Design review: a computed minibinder series against bacterial NADH dehydrogenase

The target is NADH dehydrogenase from Bacteria; the chain used may be only one domain of it.

Target sequence: MSDEKTSAIVEKYGTDESATLAALQDLQEALGYLPREALEDVSQKMEVPLSRVLSLATFFNAFSLKPKGKHHINVCMGTACHVRGAQLILEKLERELAIKTGDTTPDGNFSLDAVRCVGCCGLAPVIMVGDTFHGKLSLSKVPGVLKKYGK

Starting minibinder, the first baseline: GPEEEEFERLLREVVEFVRDFLGPEAADLFRSMVERNRKNKRGLKAILRLLKKMRAWIRAKIKKSKNPKRKRRYRKFRRAVKRFYLFFKRLLRR

Structure prediction before any mutation:
């Protein structure tokens, strides 16, 4: 879905590391979010460390202007968070909220997204609820976090 | 020189607001991102796009906030980002 668009945008900038921010901005505008495959493609084709690409994408997600529910949840799915179980956290959230990633709960209280490039070292696994970070998460902590926001 | 001093002053102000609202990791990322991208016109344009998104985000937060003290802090943040935006816009016109 995104690989041809990603390749075209990344090829526009070449191996110029100084253009990484611009490339990610173009990709986010084209796709609405930054999928892991697109970020890996940028890292490979522009010869930029993946950690730097993921860090930039994390910052972009903090300023997303796509609110859906009263409390918008972003799950970090970056390389460091993925290794520490972020997929399991995302799946737990989907079960607790009874929605799929990208959706909003029927009561409008929560919306859920996965962001594939959050490099929050030392906080993994981490989610954001609105502008608040909740780090060092485990599956057992997820319901307690949701109760703070009225689940 | 004077331009570099102005840059450092404006950067510090925005970084502190990013730290206050989004935490120290976000502040470090913002500083690094700006410093890496301010050395050429392509990077300057990318910084302007970033600051434009930040201004929109802050505007949305002001509209949704019910706390007057927090609204006032968001307005200060917005003004800091606007001054930084205008600094880079001036650099691009040269």
């Amino acid at each position: 879905m995104s690989d041809e668009k990603t390749s075209a945008i990344v090829e526009k900038y070449g191996t110029d590391e100084s253009a990484t921010l611009a490339a990610l901005q173009d990709l986010q505008e084209a796709l609405g979010y930054l999928p892991r495959e697109a970020l890996e493609d940028v890292s490979q084709k522009m010869e930029v460390p993946l950690s730097r690409v993921l860090s930039l994408a994390t910052f972009f997600n903090a300023f997303s202007l796509k609110p859906k529910g009263k409390h918008h949840i972003n799950v970090c799915m970056g390389t460091a968070c993925h290794v520490r179980g972020a997929q399991l956290i995302l799946e737990k959230l989907e079960r607790e909220l009874a929605i799929k990633t990208g959706d909003t709960t029927p009561d409008g209280n929560f919306s859920l997204d996965a962001v594939r490039c959050v490099g929050c070292c030392g906080l993994a696994p981490v989610i954001m609820v609105g502008d608040t970070f909740h780090g060092k998460l485990s599956l057992s902590k997820v319901p307690g976090v949701l109760k703070k926001y009225g689940k | 020189g004077p331009e570099e001093e102005e840059f450092e002053r404006l950067l510090r102000e925005v970084v502190e607001f990013v730290r206050d609202f989004l935490g120290p990791e976000a502040a470090d990322l913002f500083r690094s991102m700006v410093e890496r991208n301010r050395k050429n016109k392509r990077g300057l344009k990318a910084i302007l796009r970033l600051l434009k998104k930040m201004r929109a985000w802050i505007r949305a937060k002001i509209k949704k906030s019910k706390n007057p003290k927090r609204k006032r802090r968001y307005r200060k943040f917005r003004r800091a980002v606007k001054r930084f935006y205008l600094f880079f816009k001036r650099l691009l016109r040269r």

Structures and outcomes alike are computed: the verdicts on binding reflect predicted interface quality, and no experiment stands behind them.

1. Comment attached to Glu25Arg with Lys61Ser: the pair seems to hurt binding, by prediction, so the starting design remained the baseline. Glu25 is on the binder's helix 2 and Lys61 on its helix 3, and neither made a steady contact with the target. In the variant, neither Arg25 nor Ser61 could be placed with confidence. The contacts therefore do not explain the drop. Both mutations changed the binder's surface charge, which may have played a part, but the variant does not show which of them mattered.

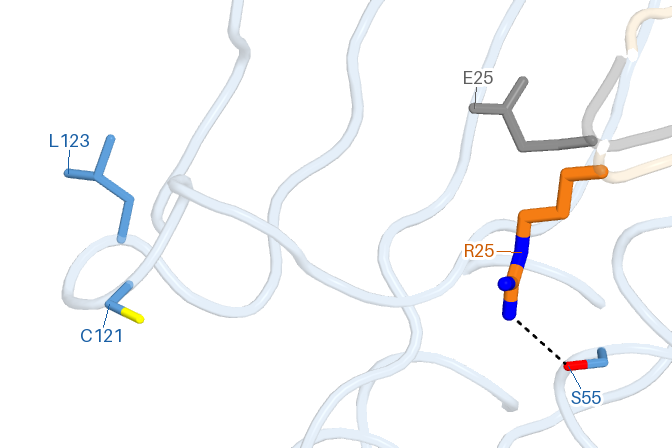
Close-up of Glu25Arg, with the old side chain in gray, the new one in orange and target residues Ser55, Cys121 and Leu123 in blue. Dashes in these pictures mark polar contacts in a single prediction; the description keeps to bonds found in a majority of the models.

2. Per the model, Ala26Lys with Lys64Arg probably enhances recognition of the target, and both mutations were carried into a new baseline. Ala26, on helix 2 of the binder, only grazed the target's Phe59. Lys26 lay against that ring properly, as might be expected of a longer side chain with more surface to offer. Residue 64, on helix 3, had no steady contact as either Lys or Arg. That makes position 26 the likelier source of the gain, though the two mutations were not tested apart.

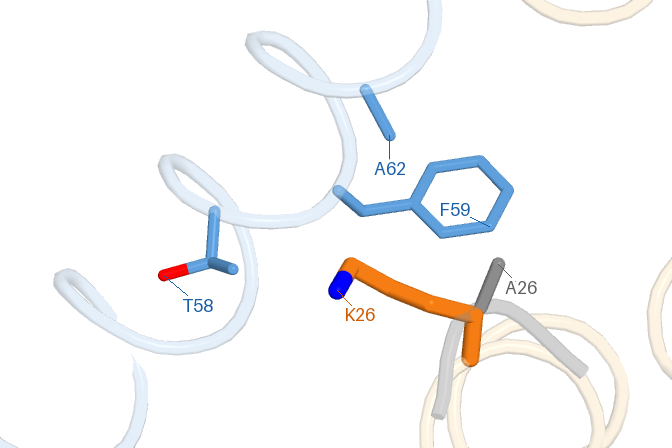
Close-up of Ala26Lys, with target residues Thr58, Phe59 and Ala62.

3. Consider Trp57Phe, which tends to leave predicted binding about where it was; the baseline did not change. Trp57 is on helix 3 of the binder, where its side chain hydrogen-bonded to the backbone of the target's Ala62 and packed against Phe63. Phe57 cannot make that hydrogen bond, but it kept the contact with Phe63. The likely reading is that an aromatic ring covering Phe63 was enough here, and that the hydrogen bond added little.

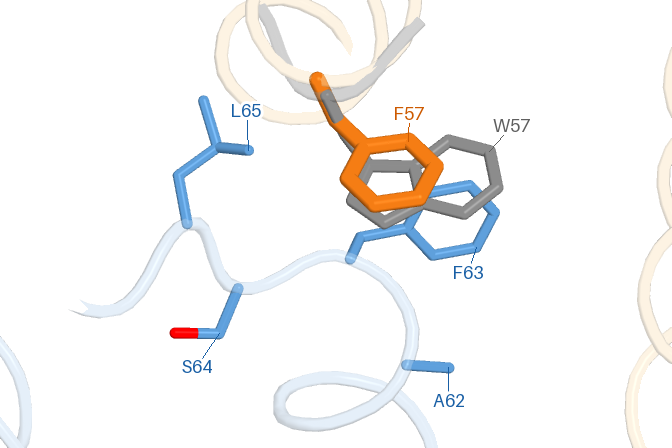
Close-up of Trp57Phe, the earlier binder laid onto the new pose, with target residues Ala62, Phe63, Ser64 and Leu65.

4. Once Lys26Ala and Arg49Lys are considered together, binding is expected to decrease relative to the baseline, which stayed in place. Lys26Ala undid one of the mutations gained in variant 2, although Ala26 was still modeled against the target's Phe59. On helix 3, Lys49 kept everything Arg49 had: packing on Gln25 and salt bridges with Asp26 and Glu29. The listed contacts thus do not account for the loss. The smaller surface of Ala26 may have contributed, but the pair leaves the cause open.

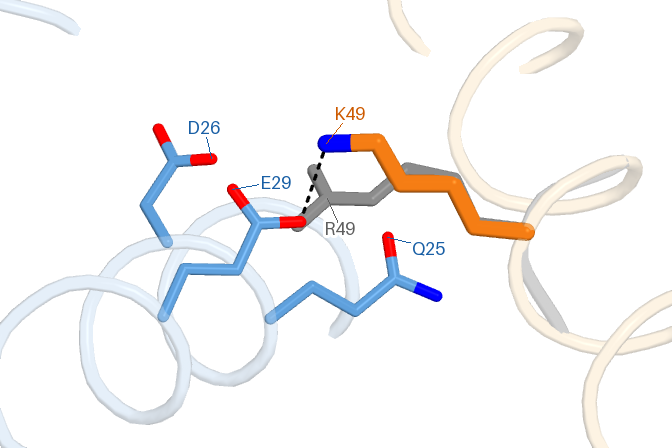
Close-up of Arg49Lys, the earlier binder laid onto the new pose, with target residues Gln25, Asp26 and Glu29.

5. The modeled complex suggests that Ala46Lys with Trp57Tyr, versus the baseline, greatly loosens binding to the target, and neither mutation was kept. Ala46, on helix 3, packed on the target's Leu21 and Ala22, while its backbone hydrogen-bonded to Gln25. In the variant, neither Lys46 nor Tyr57 had a trustworthy position. A long, charged side chain probably suits the nonpolar surface of Leu21 and Ala22 poorly. Since Phe was tolerated at position 57, Ala46Lys is the stronger suspect, but Tyr57 was never tried alone.

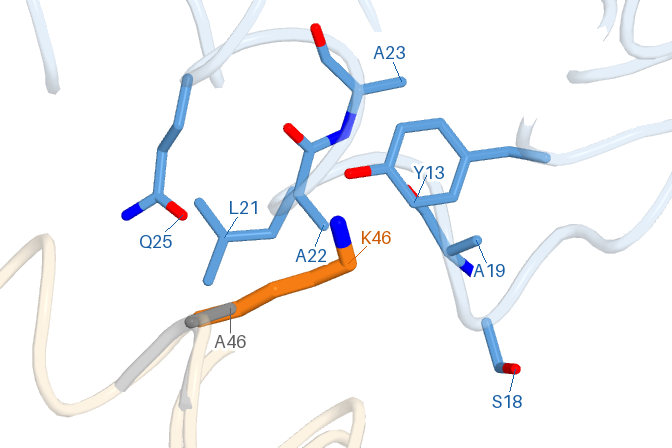
Close-up of Ala46Lys, the variant laid onto the earlier design's pose, with target residues Tyr13, Ser18, Ala19, Leu21, Ala22, Ala23 and Gln25.

6. With Ala46Ile introduced, the predicted affinity of the binder for the target fell, and the baseline kept Ala46. Ile46 still packed on the target's Leu21 and Ala22, so nonpolar contact alone was not what the site lacked. What disappeared was the hydrogen bond from the backbone of residue 46 to Gln25, along with the packing of the binder's Asn37 on Leu21. The extra bulk of Ile probably pushed the helix slightly out of place.

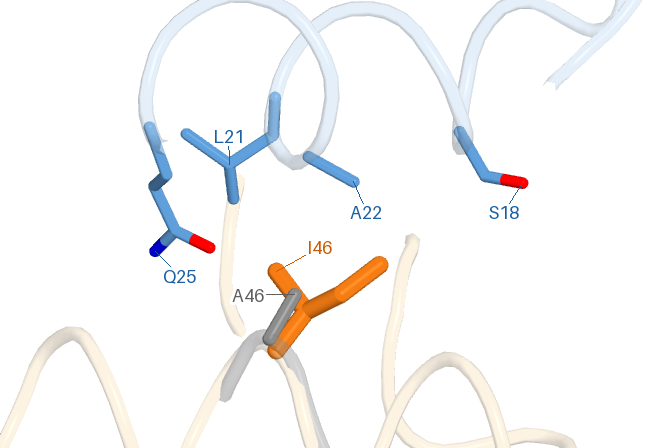
Close-up of Ala46Ile, with target residues Ser18, Leu21, Ala22 and Gln25.

7. Comment attached to Lys26Arg with Leu29Ile: the pair seems not to matter much for predicted binding, and the baseline was left as it was. Both residues are on helix 2. Arg26 still packed on the target's Phe59, added Ala62, and gained a side-chain hydrogen bond to the backbone of Thr58. Ile29 packed on Ser55 and Phe59, just as Leu29 had. The similar size and character of each swap may explain the level result, though a small gain at one position could be hiding a small loss at the other.

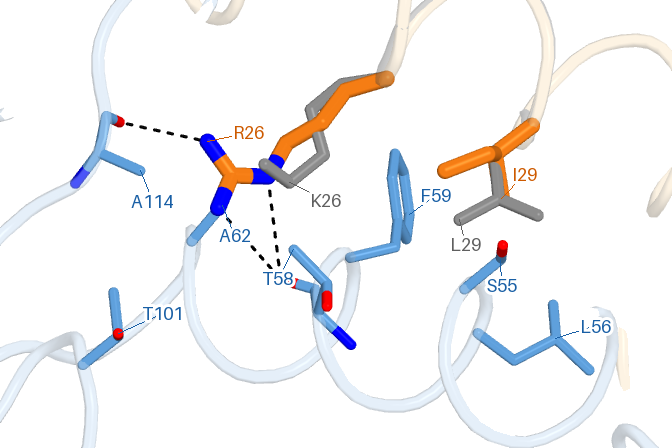
Close-up of Lys26Arg and Leu29Ile, the earlier binder laid onto the new pose, with target residues Ser55, Leu56, Thr58, Phe59, Ala62, Thr101 and Ala114.

8. Per the model, Met54Lys probably impairs recognition of the target, so Met54 stayed in the baseline. Met54, on helix 3, packed on the target's Phe63. Lys54 instead packed on Phe60 and hydrogen-bonded to its backbone, and the pose shifted. Arg49 and Lys53 gained hydrogen bonds to the backbones of Gln25 and Ala62. In exchange, Leu22 lost Phe63, Met33 lost Phe59, and Trp57 lost its hydrogen bond to Ala62. The new polar contacts probably did not repay the nonpolar packing given up around the phenylalanines.

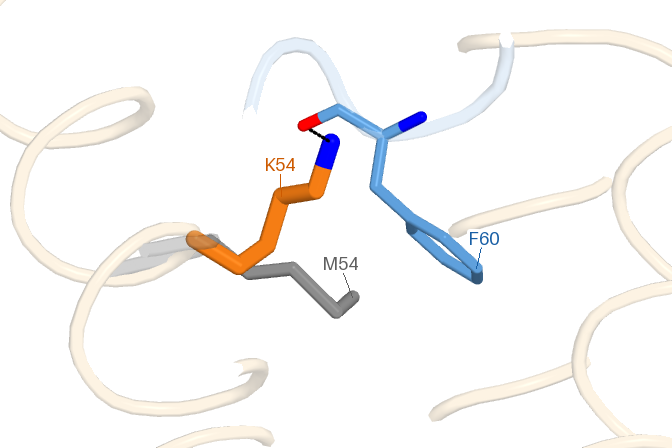
Close-up of Met54Lys, the earlier binder laid onto the new pose, with target residue Phe60.

9. Consider Phe21Leu with Leu22Gln, which together tend to improve predicted binding; both entered the new baseline. The two positions are neighbors on helix 1. Phe21 had no steady contact, whereas Leu21 packed on the target's Phe60. Leu22 had packed on Phe63, whereas Gln22 packed on Phe60 and its side chain hydrogen-bonded to that residue's backbone. The pose shifted too: Val18 reached Phe59 and Phe60, and Lys26 reached Ser55, while Met33 lost Phe59, Asn37 lost Leu21 and Met54 lost Phe63. Gln can pair with exposed backbone as Leu cannot, which probably helped, but the share owed to each mutation is unresolved.

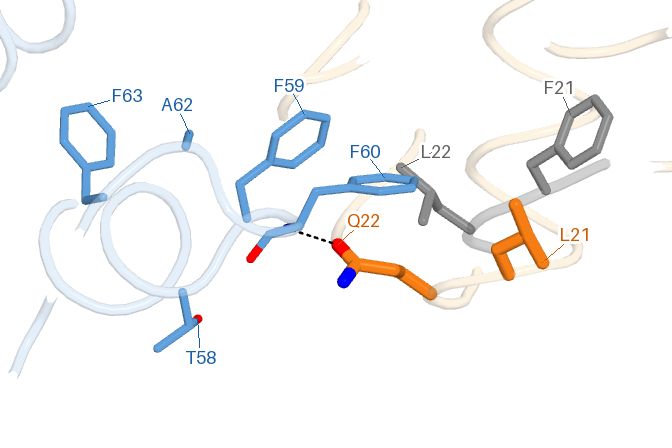
Close-up of Phe21Leu and Leu22Gln, with target residues Thr58, Phe59, Phe60, Ala62 and Phe63.

10. Once Lys26Asn and Leu50Asn are introduced together, binding is expected to decrease sharply relative to the baseline, which was retained. Lys26 had packed on the target's Ser55 and Phe59 and hydrogen-bonded to Thr58. Leu50, on helix 3, had packed on Leu21 and Phe59. Neither Asn could be placed reliably. A short polar side chain is probably a poor partner for the nonpolar surface that Leu50 covered, but the variant does not separate that effect from the loss of Lys26.

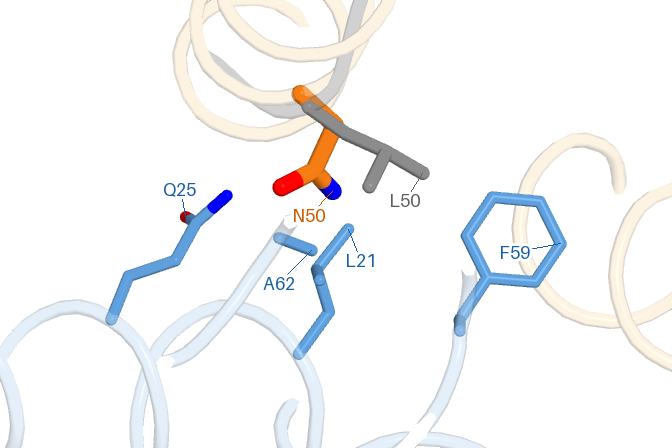
Close-up of Leu50Asn, the variant laid onto the earlier design's pose, with target residues Leu21, Gln25, Phe59 and Ala62.

11. The modeled complex suggests that Lys63Ala, versus the baseline, does not noticeably change binding to the target; Lys63 was retained. On helix 3, the Lys63 side chain hydrogen-bonded to the backbone of the target's Met77, outside the main contact patch. Ala63 packed on Gln87 instead. Elsewhere, Arg49 exchanged a hydrogen bond to the backbone of Gln25 for one to its side chain, the backbone of Lys53 bonded to Asn61, and Arg64 formed a salt bridge with Glu94. These gains may have offset the lost bond.

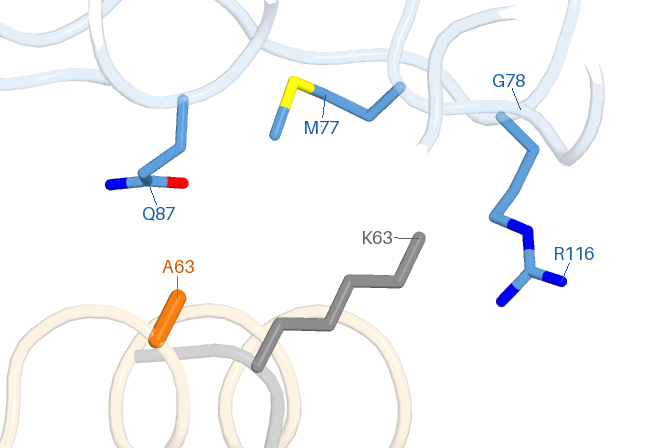
Close-up of Lys63Ala, with target residues Met77, Gly78, Gln87 and Arg116.

12. With Leu50Ile introduced, the predicted affinity of the binder for the target fell, and Leu50 was kept. Ile50 held on to the target's Leu21 and Phe59 and even added Phe60. The pose moved around it, however: Val18 left Phe59 and Phe60 for Phe63, Gln22 shifted its packing from Phe60 to Phe63, and Lys26 picked up Thr58. Leu and Ile are equally nonpolar, so the difference probably lies in shape, with the branched Ile fitting less well.

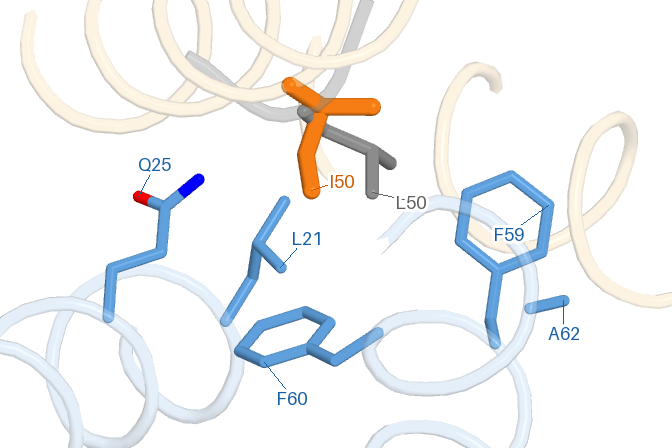
Close-up of Leu50Ile, with target residues Leu21, Gln25, Phe59, Phe60 and Ala62.

13. Comment attached to Gln22Met: it seems to hurt binding, by prediction, and the baseline kept Gln22. Met22 packed on the target's Ala62 and Phe63 but gave up both the packing on Phe60 and the hydrogen bond to its backbone. As the pose shifted, Leu29 and Met33 gained Phe59 and Asn37 gained Leu21, while Val18 lost Phe59 and Phe60 and Lys26 lost Ser55. Met has no amide to replace the one in Gln, which probably explains part of the drop.

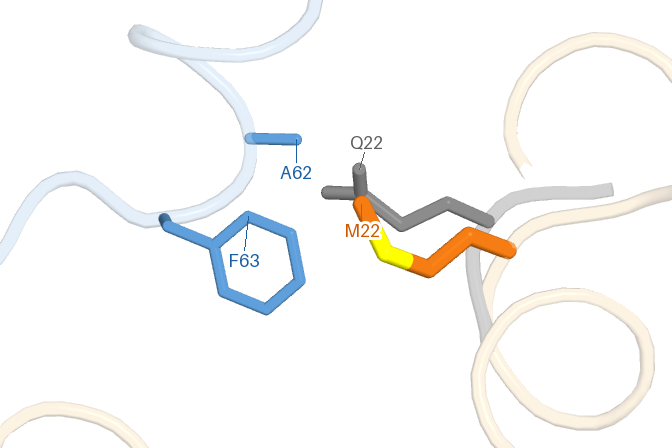
Close-up of Gln22Met, the earlier binder laid onto the new pose, with target residues Ala62 and Phe63.

14. Per the model, Arg36Leu probably enhances recognition of the target, and it joined the baseline. Arg36, on helix 2, formed a salt bridge with the target's Glu17 and packed on Ser18, but it also sat close to Arg52, another positive charge. Leu36 gave up the salt bridge and still packed on Glu17 and Ser18. The only other listed change was that Lys26 lost its packing on Ser55. Relief from the repulsion by Arg52 probably outweighed the lost ion pair.

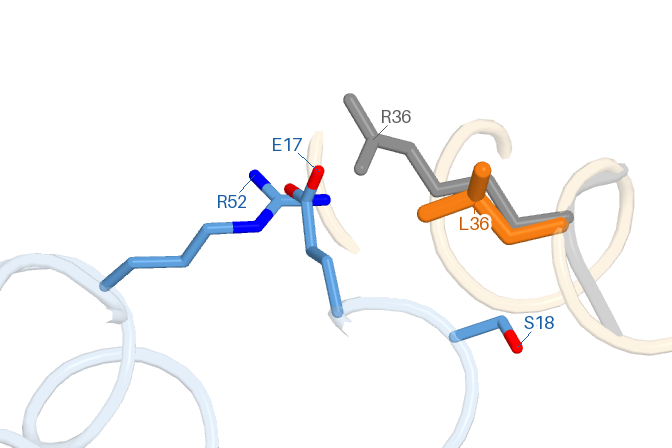
Close-up of Arg36Leu, the earlier binder laid onto the new pose, with target residues Glu17, Ser18 and Arg52.

15. Consider Gln22Leu with Arg42Ala, which together tend to worsen predicted binding by a wide margin; the baseline was left unchanged. Leu22 moved from the target's Phe60 to Ala62 and Phe63 and lost the hydrogen bond to the backbone of Phe60. On helix 3, Arg42 had packed on Tyr13 and Ala19, paired with Asp16 and hydrogen-bonded to Ser18; Ala42 touched nothing steadily. The pose shifted, and Val18 and Leu21 lost their phenylalanine contacts, though Met33, Met54 and Trp57 gained some. Losing the charge pair with Asp16 probably cost a good deal, but the two mutations were not separated.

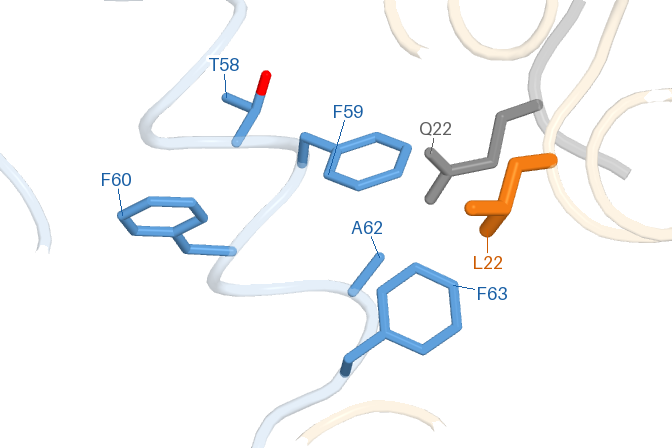
Close-up of Gln22Leu, with target residues Thr58, Phe59, Phe60, Ala62 and Phe63.

The overall best was therefore the baseline set by variant 14, which carries Ala26Lys, Lys64Arg, Phe21Leu, Leu22Gln and Arg36Leu. It is predicted to bind far better than the starting design.

Final minibinder: GPEEEEFERLLREVVEFVRDLQGPEKADLFRSMVELNRKNKRGLKAILRLLKKMRAWIRAKIKRSKNPKRKRRYRKFRRAVKRFYLFFKRLLRR

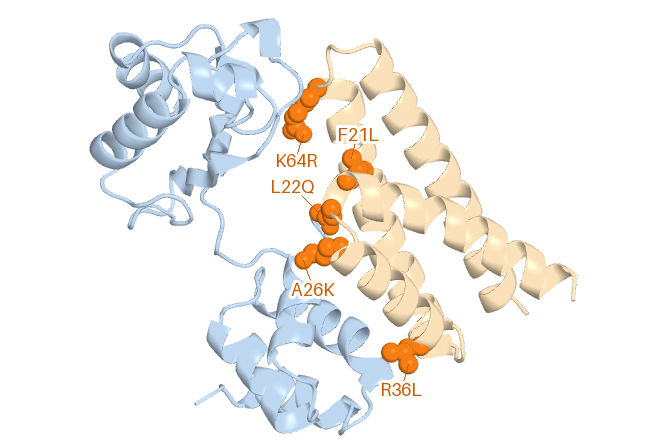
The whole final complex, with the target in pale blue, the binder in pale orange and the side chains that differ from the start as orange spheres.

What this target wants from a binder, as far as the predictions go, is nonpolar cover for its phenylalanine loop and well-placed charge at its acidic edge. Around target residues Phe59 and Phe60, they favor Leu at position 50, where Ile did worse, and Met rather than Lys at position 54. Gln is favored at position 22, beside the backbone of Phe60; Met did worse there, and Leu fared badly in company with Arg42Ala. At position 26, a long side chain, Lys or Arg, looks best, though every test there came with a second mutation. An aromatic ring at position 57 seems sufficient, with Phe as good as Trp and Tyr unresolved.

Against the target's Leu21 and Ala22, position 46 should stay small: Ala was favored over Ile, and Lys appeared in a much weaker pair. Positive charge belongs opposite the target's acids, with Arg42 facing Asp16 and Arg49 facing Asp26 and Glu29, though neither position was tested alone. It should be kept away from the target's Arg52, where Leu36 was favored over Arg. Above all, the predictions advise against putting polar or bulkier side chains into tight nonpolar contacts, and against counting a new hydrogen bond as a gain when it shifts the pose.